Designing a minibinder against a Ktedonobacterales DUF1579 domain-containing protein

The binder covered a surface made mostly of loops and the strands beside them, where exposed hydrophobic side chains lay among acidic and basic ones. It was a helical protein of 77 residues whose first helix made most of the contacts, with the second adding a few.

Target sequence: MDQNTGLHDFDFFHGSWTTQNKRRTNALYHNQEGVWQEFTSTVTCTPYLDGRANIDDFEGTLPDGEVRKGLGLRSFDEATQLWSILWLDNRNPPDLSAVVGKFTDGIGLFYQEMETFDGVPIRVRFMWDNITENTARWQQAFSFDGGTTWDTNWIAEHTRKA

Starting binder: SEAEIKRLEAEILKTADAQDYVMYQIMSARKLLKYLEKKGDTVEAAKTQAKIDELRGILKALNDLFHSLRAQLAAAQ

A model of the two together, with the target as the first chain:
């Protein structure tokens, strides 16, 4: 195994998962209280391009019965040793900007800079941790102050399907 | 009453979901506006700005409703 490659960083996620989600409403408002909601989803992640990419197929039912579907696309850049992650879903307009990052000591940190609806710059962080053969956790957080503080707004606890 | 609290909680979540949807619509329209401005398409840029203004008004109304519902829920508890 090449010790200097991140190519296999997402191999743990291949396969099928049941996910317990906690997601906070109105996360794009700075300083506005939201309401946490919980829902269960399924995810199936398939490798492509000899492991240089993977795509997951997400489906979840919100507490109000609304079905949300999404695709997570991940691609690896050999020259930079970084992964880029895109999200597409069946509701919101597409955004082909990626979070970019890598794993260090079993923790994945990925970042994107974006502009909110009112033109204010924010940073987005994905964190992958708690990774075992049968578990993985993903979290999303926003920073409104250039990365000094981070407000977590979505926690996904994956458990591998048998 | 429990029934009133449950109804308010459902309305709060529905309102917040609508706010999120409109926020993303605004973000998408701002990207289109930037594209149209770079292209020099001033007619479509003006239409897009008008759409952004409309969406901001809708978002403001939803935000006012969200806070009103939160206040009603607090009073019911």
């Amino acid at each position: 195994m090449d010790q200097n490659t991140g190519l296999h960083d997402f191999d743990f996620f291949h396969g099928s998962w049941t996910t317990q989600n906690k997601r906070r409403t109105n996360a794009l408002y700075h300083n506005q209280e939201g309401v946490w909601q919980e829902f269960t989803s399924t995810v199936t992640c398939t490798p492509y391009l000899d492991g240089r990419a993977n795509i997951d197929d997400f489906e979840g039912t919100l507490p109000d019965g609304e079905v949300r579907k999404g695709l997570g696309l991940r691609s690896f850049d050999e020259a930079t040793q970084l992964w880029s992650i895109l999200w597409l879903d069946n509701r919101n307009p597409p955004d082909l900007s990626a979070v970019v990052g890598k794993f260090t000591d079993g923790i994945g940190l990925f970042y994107q800079e974006m502009e909110t609806f009112d033109g204010v710059p924010i940073r987005v962080r994905f964190m992958w941790d708690n990774i075992t053969e049968n578990t993985a956790r993903w979290q999303q957080a926003f920073s409104f102050d250039g990365g000094t503080t981070w407000d977590t707004n979505w926690i996904a606890e994956h458990t591998r399907k048998a | 009453s429990e029934a009133e609290i449950k109804r308010l909680e459902a309305e709060i979540l529905k309102t917040a979901d609508a706010q999120d949807y409109v926020m993303y619509q605004i973000m998408s329209a701002r990207k289109l506006l930037k594209y149209l401005e770079k292209k020099g398409d001033t007619v479509e840029a003006a239409k897009t700005q008008a759409k952004i203004d409309e969406l901001r008004g809708i978002l403001k109304a939803l935000n006012d409703l969200f806070h009103s519902l939160r206040a009603q829920l607090a009073a019911a508890q």

All structures and outcomes were computed rather than measured, with each effect judged by comparing predicted interfaces. Every swap was in the binder, and each mutant was built from, and compared with, the best design so far.

The first mutant, A16S with M23Q, was predicted to be neutral and was not kept. Both swaps lay in the first helix. S16 hydrogen-bonded to target T25, which alanine had packed against. Q23 gave up methionine's packing on target L28 and Y29, kept F117 and hydrogen-bonded to N26. The polar gains may have offset the lost packing.

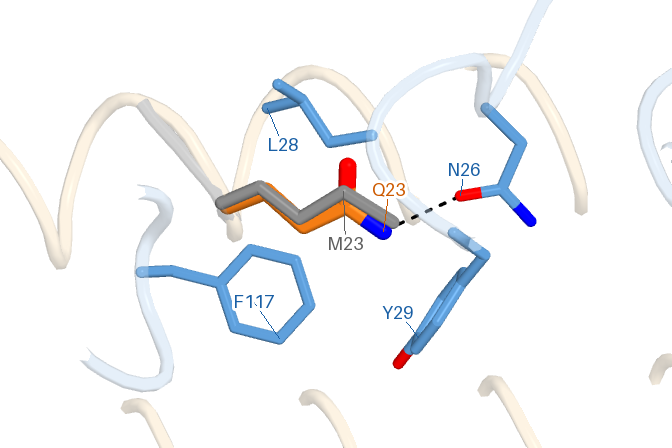
M23Q beside target N26, L28, Y29 and F117, with the old side chain gray, the new one orange and target residues blue. In every panel, a dashed line is a polar contact in that particular model; the text counts only contacts that most of the models share.

L13F with Q19M, also in the first helix, was predicted to bind better. Leucine had reached only target V35, whereas the larger phenylalanine also lay against T25 and Q37. M19 traded a hydrogen bond to target N26 for packing on Y29. Either swap could have helped by burying more surface, and both were carried forward.

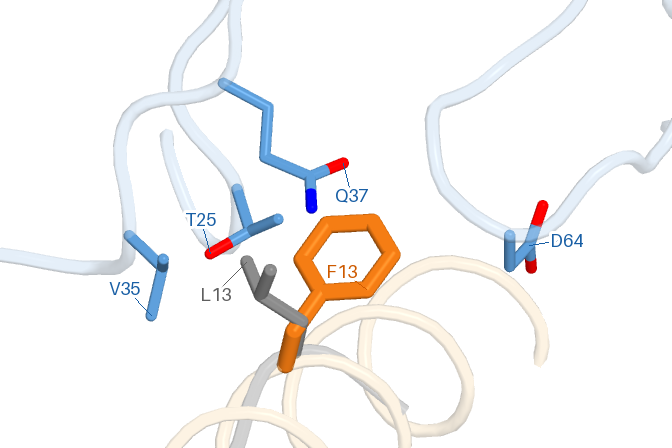
L13F with target T25, V35, Q37 and D64.

Predicted binding was weaker with F13G and L59F. Glycine, which has no side chain and suits helices poorly, lost all of the ring's contacts, and binder D17 lost its salt bridges to target R68 and R91. In the second helix, F59 touched target Y29 and F117 just as leucine had, making position 13 the likelier cause.

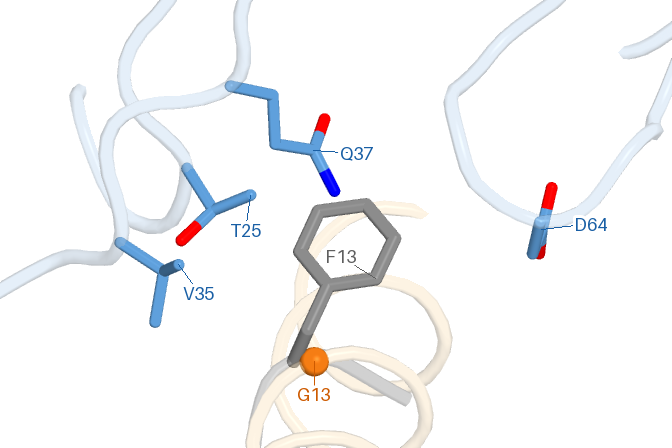
F13G with target T25, V35, Q37 and D64.

I12H with M27L was predicted to bind much worse. Either residue at position 12 only grazed target V35. Farther along the first helix, M27 had rested on target M114, T116 and F117, and the shorter, branched leucine missed M114. Binder A16 and D20 also lost hydrogen bonds to target N26. These modest changes did not fully explain so large a drop.

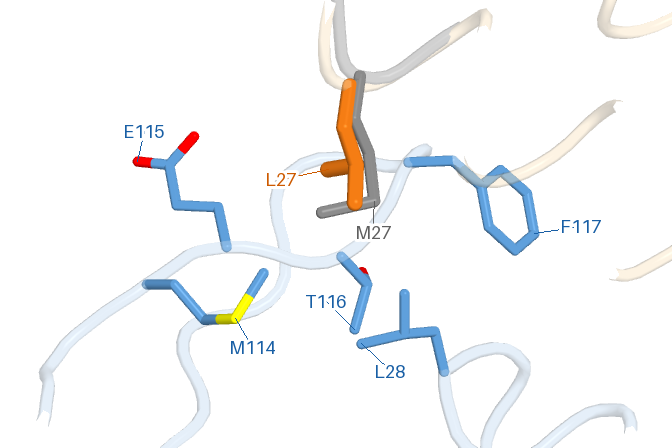
M27L with target L28, M114, E115, T116 and F117.

The first-helix pair Y21E and R30F was predicted to be deleterious. Tyrosine had lain against target R91, but glutamate found no lasting partner despite its complementary charge. F30 could not replace arginine's salt bridge to target E115 and only brushed F117. Either loss could have mattered.

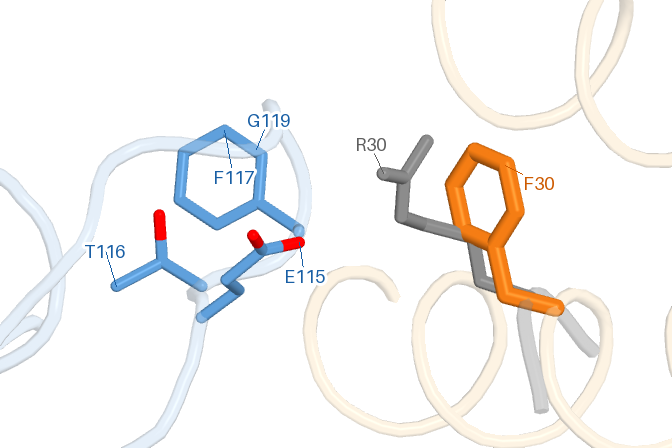
R30F with target E115, T116, F117 and G119.

Combining A16S with L62K made predicted binding stronger, and this became the best design so far. S16 again hydrogen-bonded to target T25, replacing alanine's packing there and a backbone hydrogen bond to N26. Binder position 62, in the second helix, made no persistent target contact as leucine or lysine. The contacts offered no clear reason for the gain.

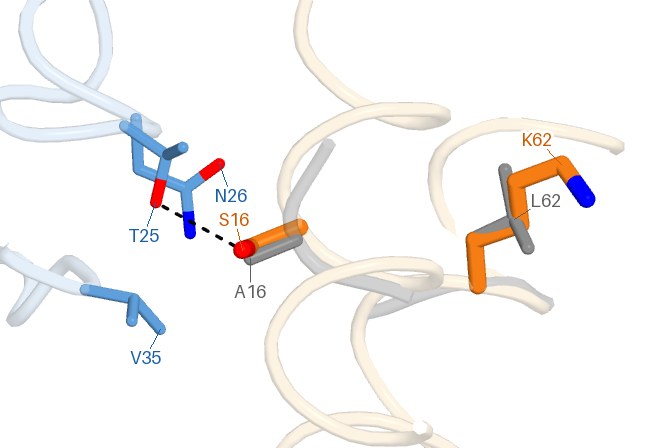
A16S and L62K, shown with target T25, N26 and V35.

M27F with N63V was predicted to bind far worse. The rigid ring lay on target M114 and E115 but lost T116 and F117, suggesting a poorer fit than flexible methionine, and binder K34 lost its salt bridge to E115. In the second helix, V63 exchanged a hydrogen bond to target Q32 for packing on Y29.

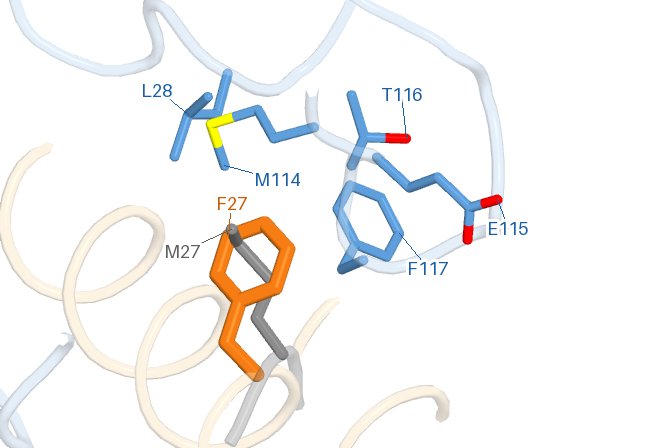
M27F with target L28, M114, E115, T116 and F117.

Predicted binding also fell sharply with D17S and R70E. D17 had bridged to target R68 and R91, despite the like charge of E66 nearby, while serine merely grazed T25. In the second helix, R70 had paired with target E33, and glutamate made no stable contact. Losing salt bridges on both helices plausibly explained the drop.

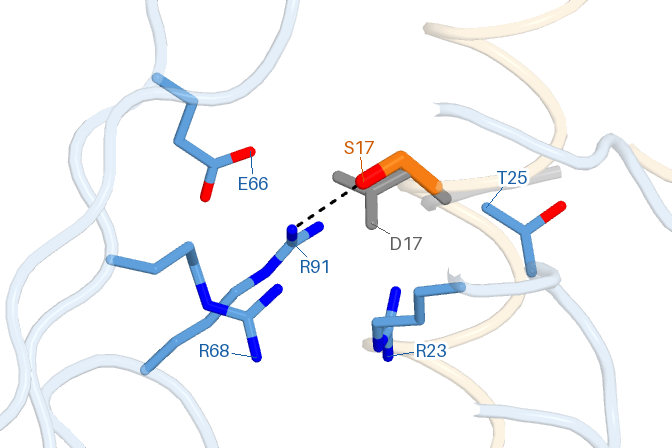
D17S with target R23, T25, E66, R68 and R91.

I12L with S16D was predicted to be strongly deleterious. L12, like isoleucine, scarcely reached target V35. D16 packed on target T25 and hydrogen-bonded to the N26 backbone, but serine's bond to T25 was gone. Binder F13 moved off target T25 and V35 toward P63 and D64, so the larger, charged side chain at 16 may have disturbed its neighbor's seating.

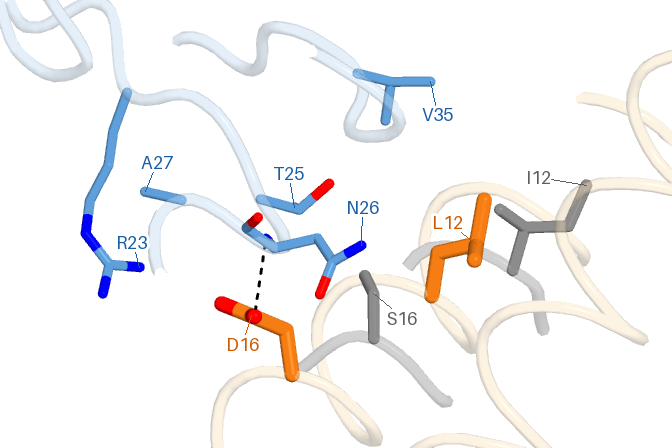
S16D and I12L with target R23, T25, N26, A27 and V35.

With M27S and R70F, predicted binding was much weaker. The small, polar serine left target M114, T116 and F117 and only skimmed D95. F70 lay on target E33 and G34 without a salt bridge. The binder also shifted on the target, perhaps because it had lost holds at widely separated points.

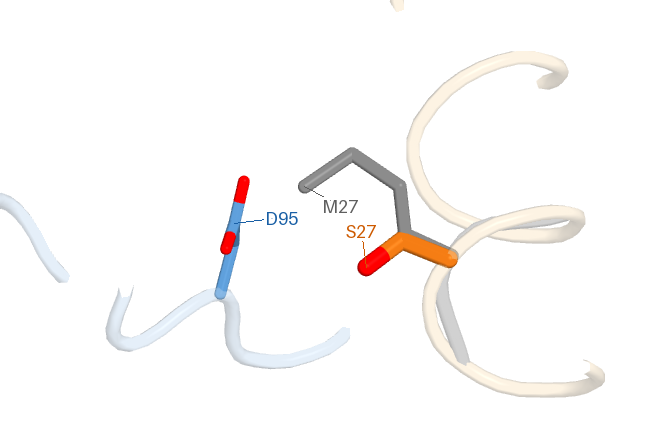
M27S near target D95, with the old binder superimposed on the new pose.

S16A with M23A left predicted binding about the same and was not kept. A16 regained its packing on target T25 and its backbone bond to N26. A23 kept target F117 but lost N26, L28 and Y29, while binder M19 and D20 gained hydrogen bonds to that loop. As with glutamine earlier, position 23 appeared tolerant, although both tests included a swap at 16.

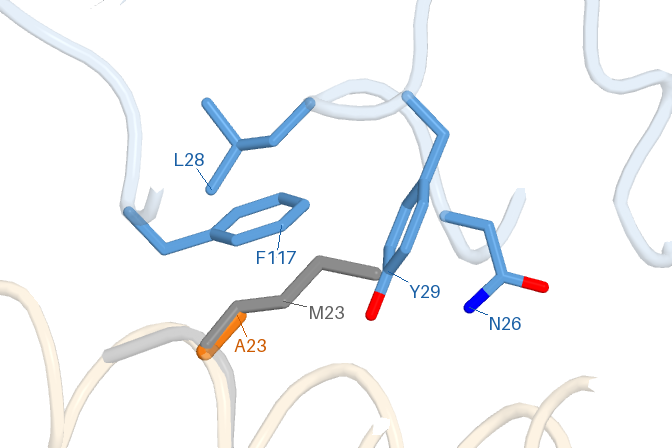
M23A with target N26, L28, Y29 and F117.

K31Q with R70Y was predicted to bind far worse. Late in the first helix, K31 had formed a salt bridge to target D95, and neutral glutamine found no regular partner. Y70 spread over target E33, G34 and V35 but could not pair with the charge of E33. The added packing apparently did not make up for the lost charge pairs.

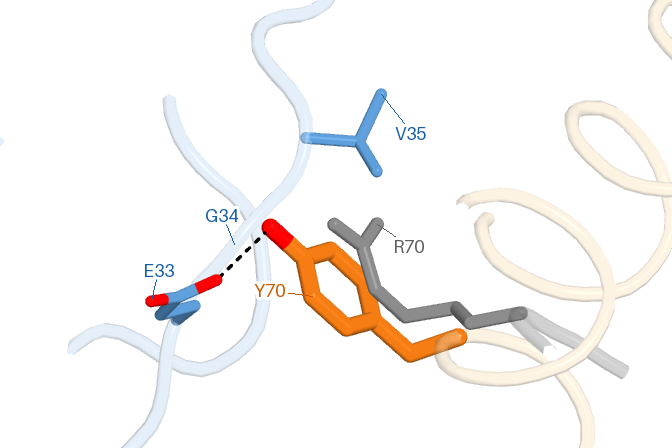
R70Y with target E33, G34 and V35.

F13K with R30K was predicted to be highly deleterious. K30 preserved the salt bridge to target E115. K13, however, abandoned the ring's contacts with target T25, V35, Q37 and L62 to pair with D64, and binder D17 lost both salt bridges. The new charge pair seemed a poor substitute for these interactions.

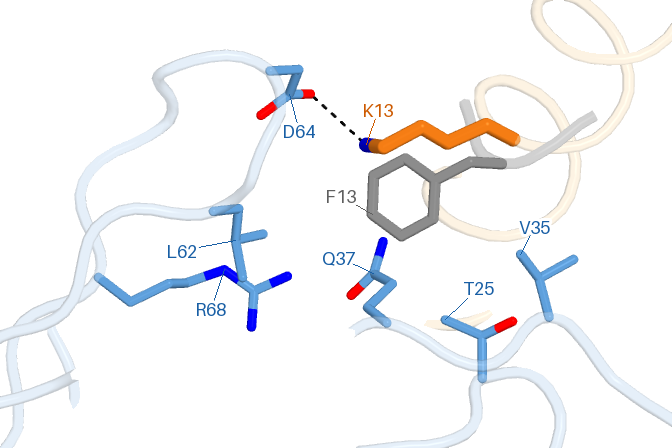
F13K with target T25, V35, Q37, L62, D64 and R68.

Predicted binding was weaker for F13L with N63S. Back at leucine, position 13 reached only target V35, and the shorter S63 lost asparagine's hydrogen bond to target Q32. This fitted a preference for the ring at 13, though either swap could have contributed.

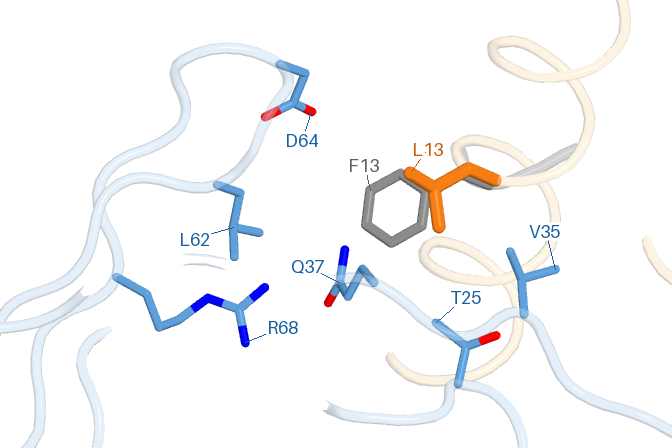
F13L with target T25, V35, Q37, L62, D64 and R68.

K31R with N63L was predicted to be beneficial, and both swaps were kept. Arginine retained the salt bridge to target D95, and its broad guanidinium group offered more ways to interact: the residue now also packed on D95 and hydrogen-bonded to the P94 backbone. L63 replaced a hydrogen bond to target Q32 with packing on both Q32 and Y29, where valine had reached only Y29. The credit could not be divided between the swaps.

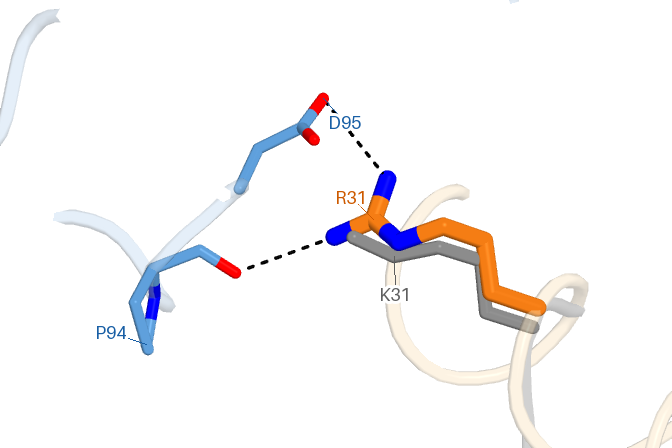
K31R with target P94 and D95.

F13V with D17E was predicted to bind worse. The small valine only grazed target V35 and Q37. The longer E17 kept the salt bridge to target R91, exchanged R68 for R23 and packed on T25. Since its charge stayed paired, the lost ring was the likelier cause.

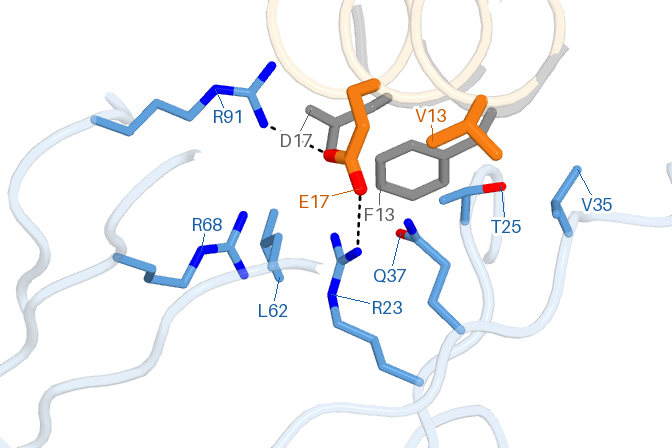
D17E and F13V with target R23, T25, V35, Q37, L62, R68 and R91.

The best design overall carried L13F, A16S, Q19M, K31R, L62K and N63L. It was predicted to bind far better than the starting binder, and its modelled interface was confident.

Final binder: SEAEIKRLEAEIFKTSDAMDYVMYQIMSARRLLKYLEKKGDTVEAAKTQAKIDELRGILKAKLDLFHSLRAQLAAAQ

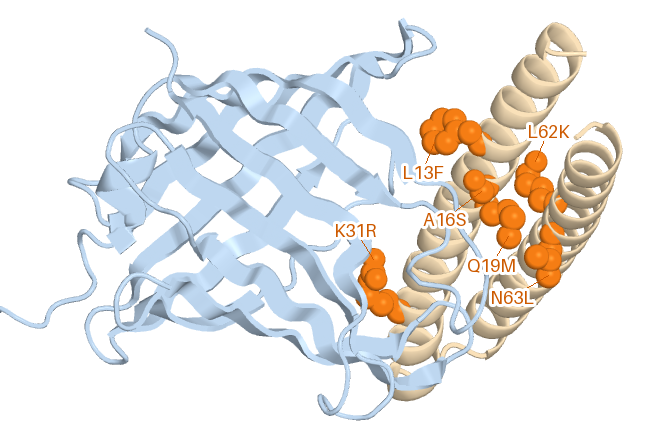
The final complex, with the target pale blue, the binder pale orange and side chains that differ from the start as orange spheres.

Because the swaps came in pairs, preferences at single positions remained inferences. The predictions favored two main packing residues on the binder: phenylalanine at 13, against target T25, V35, Q37 and L62, and methionine at 27, against T116 and F117. Methionine at 19 and leucine at 63 added cover on target Y29, and tyrosine at 21 lay against R91. Around this packing they favored complementary charges: aspartate at 17 for target R68 and R91, and basic residues at 30, 31 and 70 for E115, D95 and E33, with arginine at all three in the best design. Binder position 16 suited a small serine or alanine, while 23 appeared forgiving.

The changes to avoid, on these predictions, were a smaller or charged residue at 13, leucine, phenylalanine or serine at 27, aspartate at 16, and any swap that removed one of those charge pairs, even for an aromatic ring with new contacts of its own.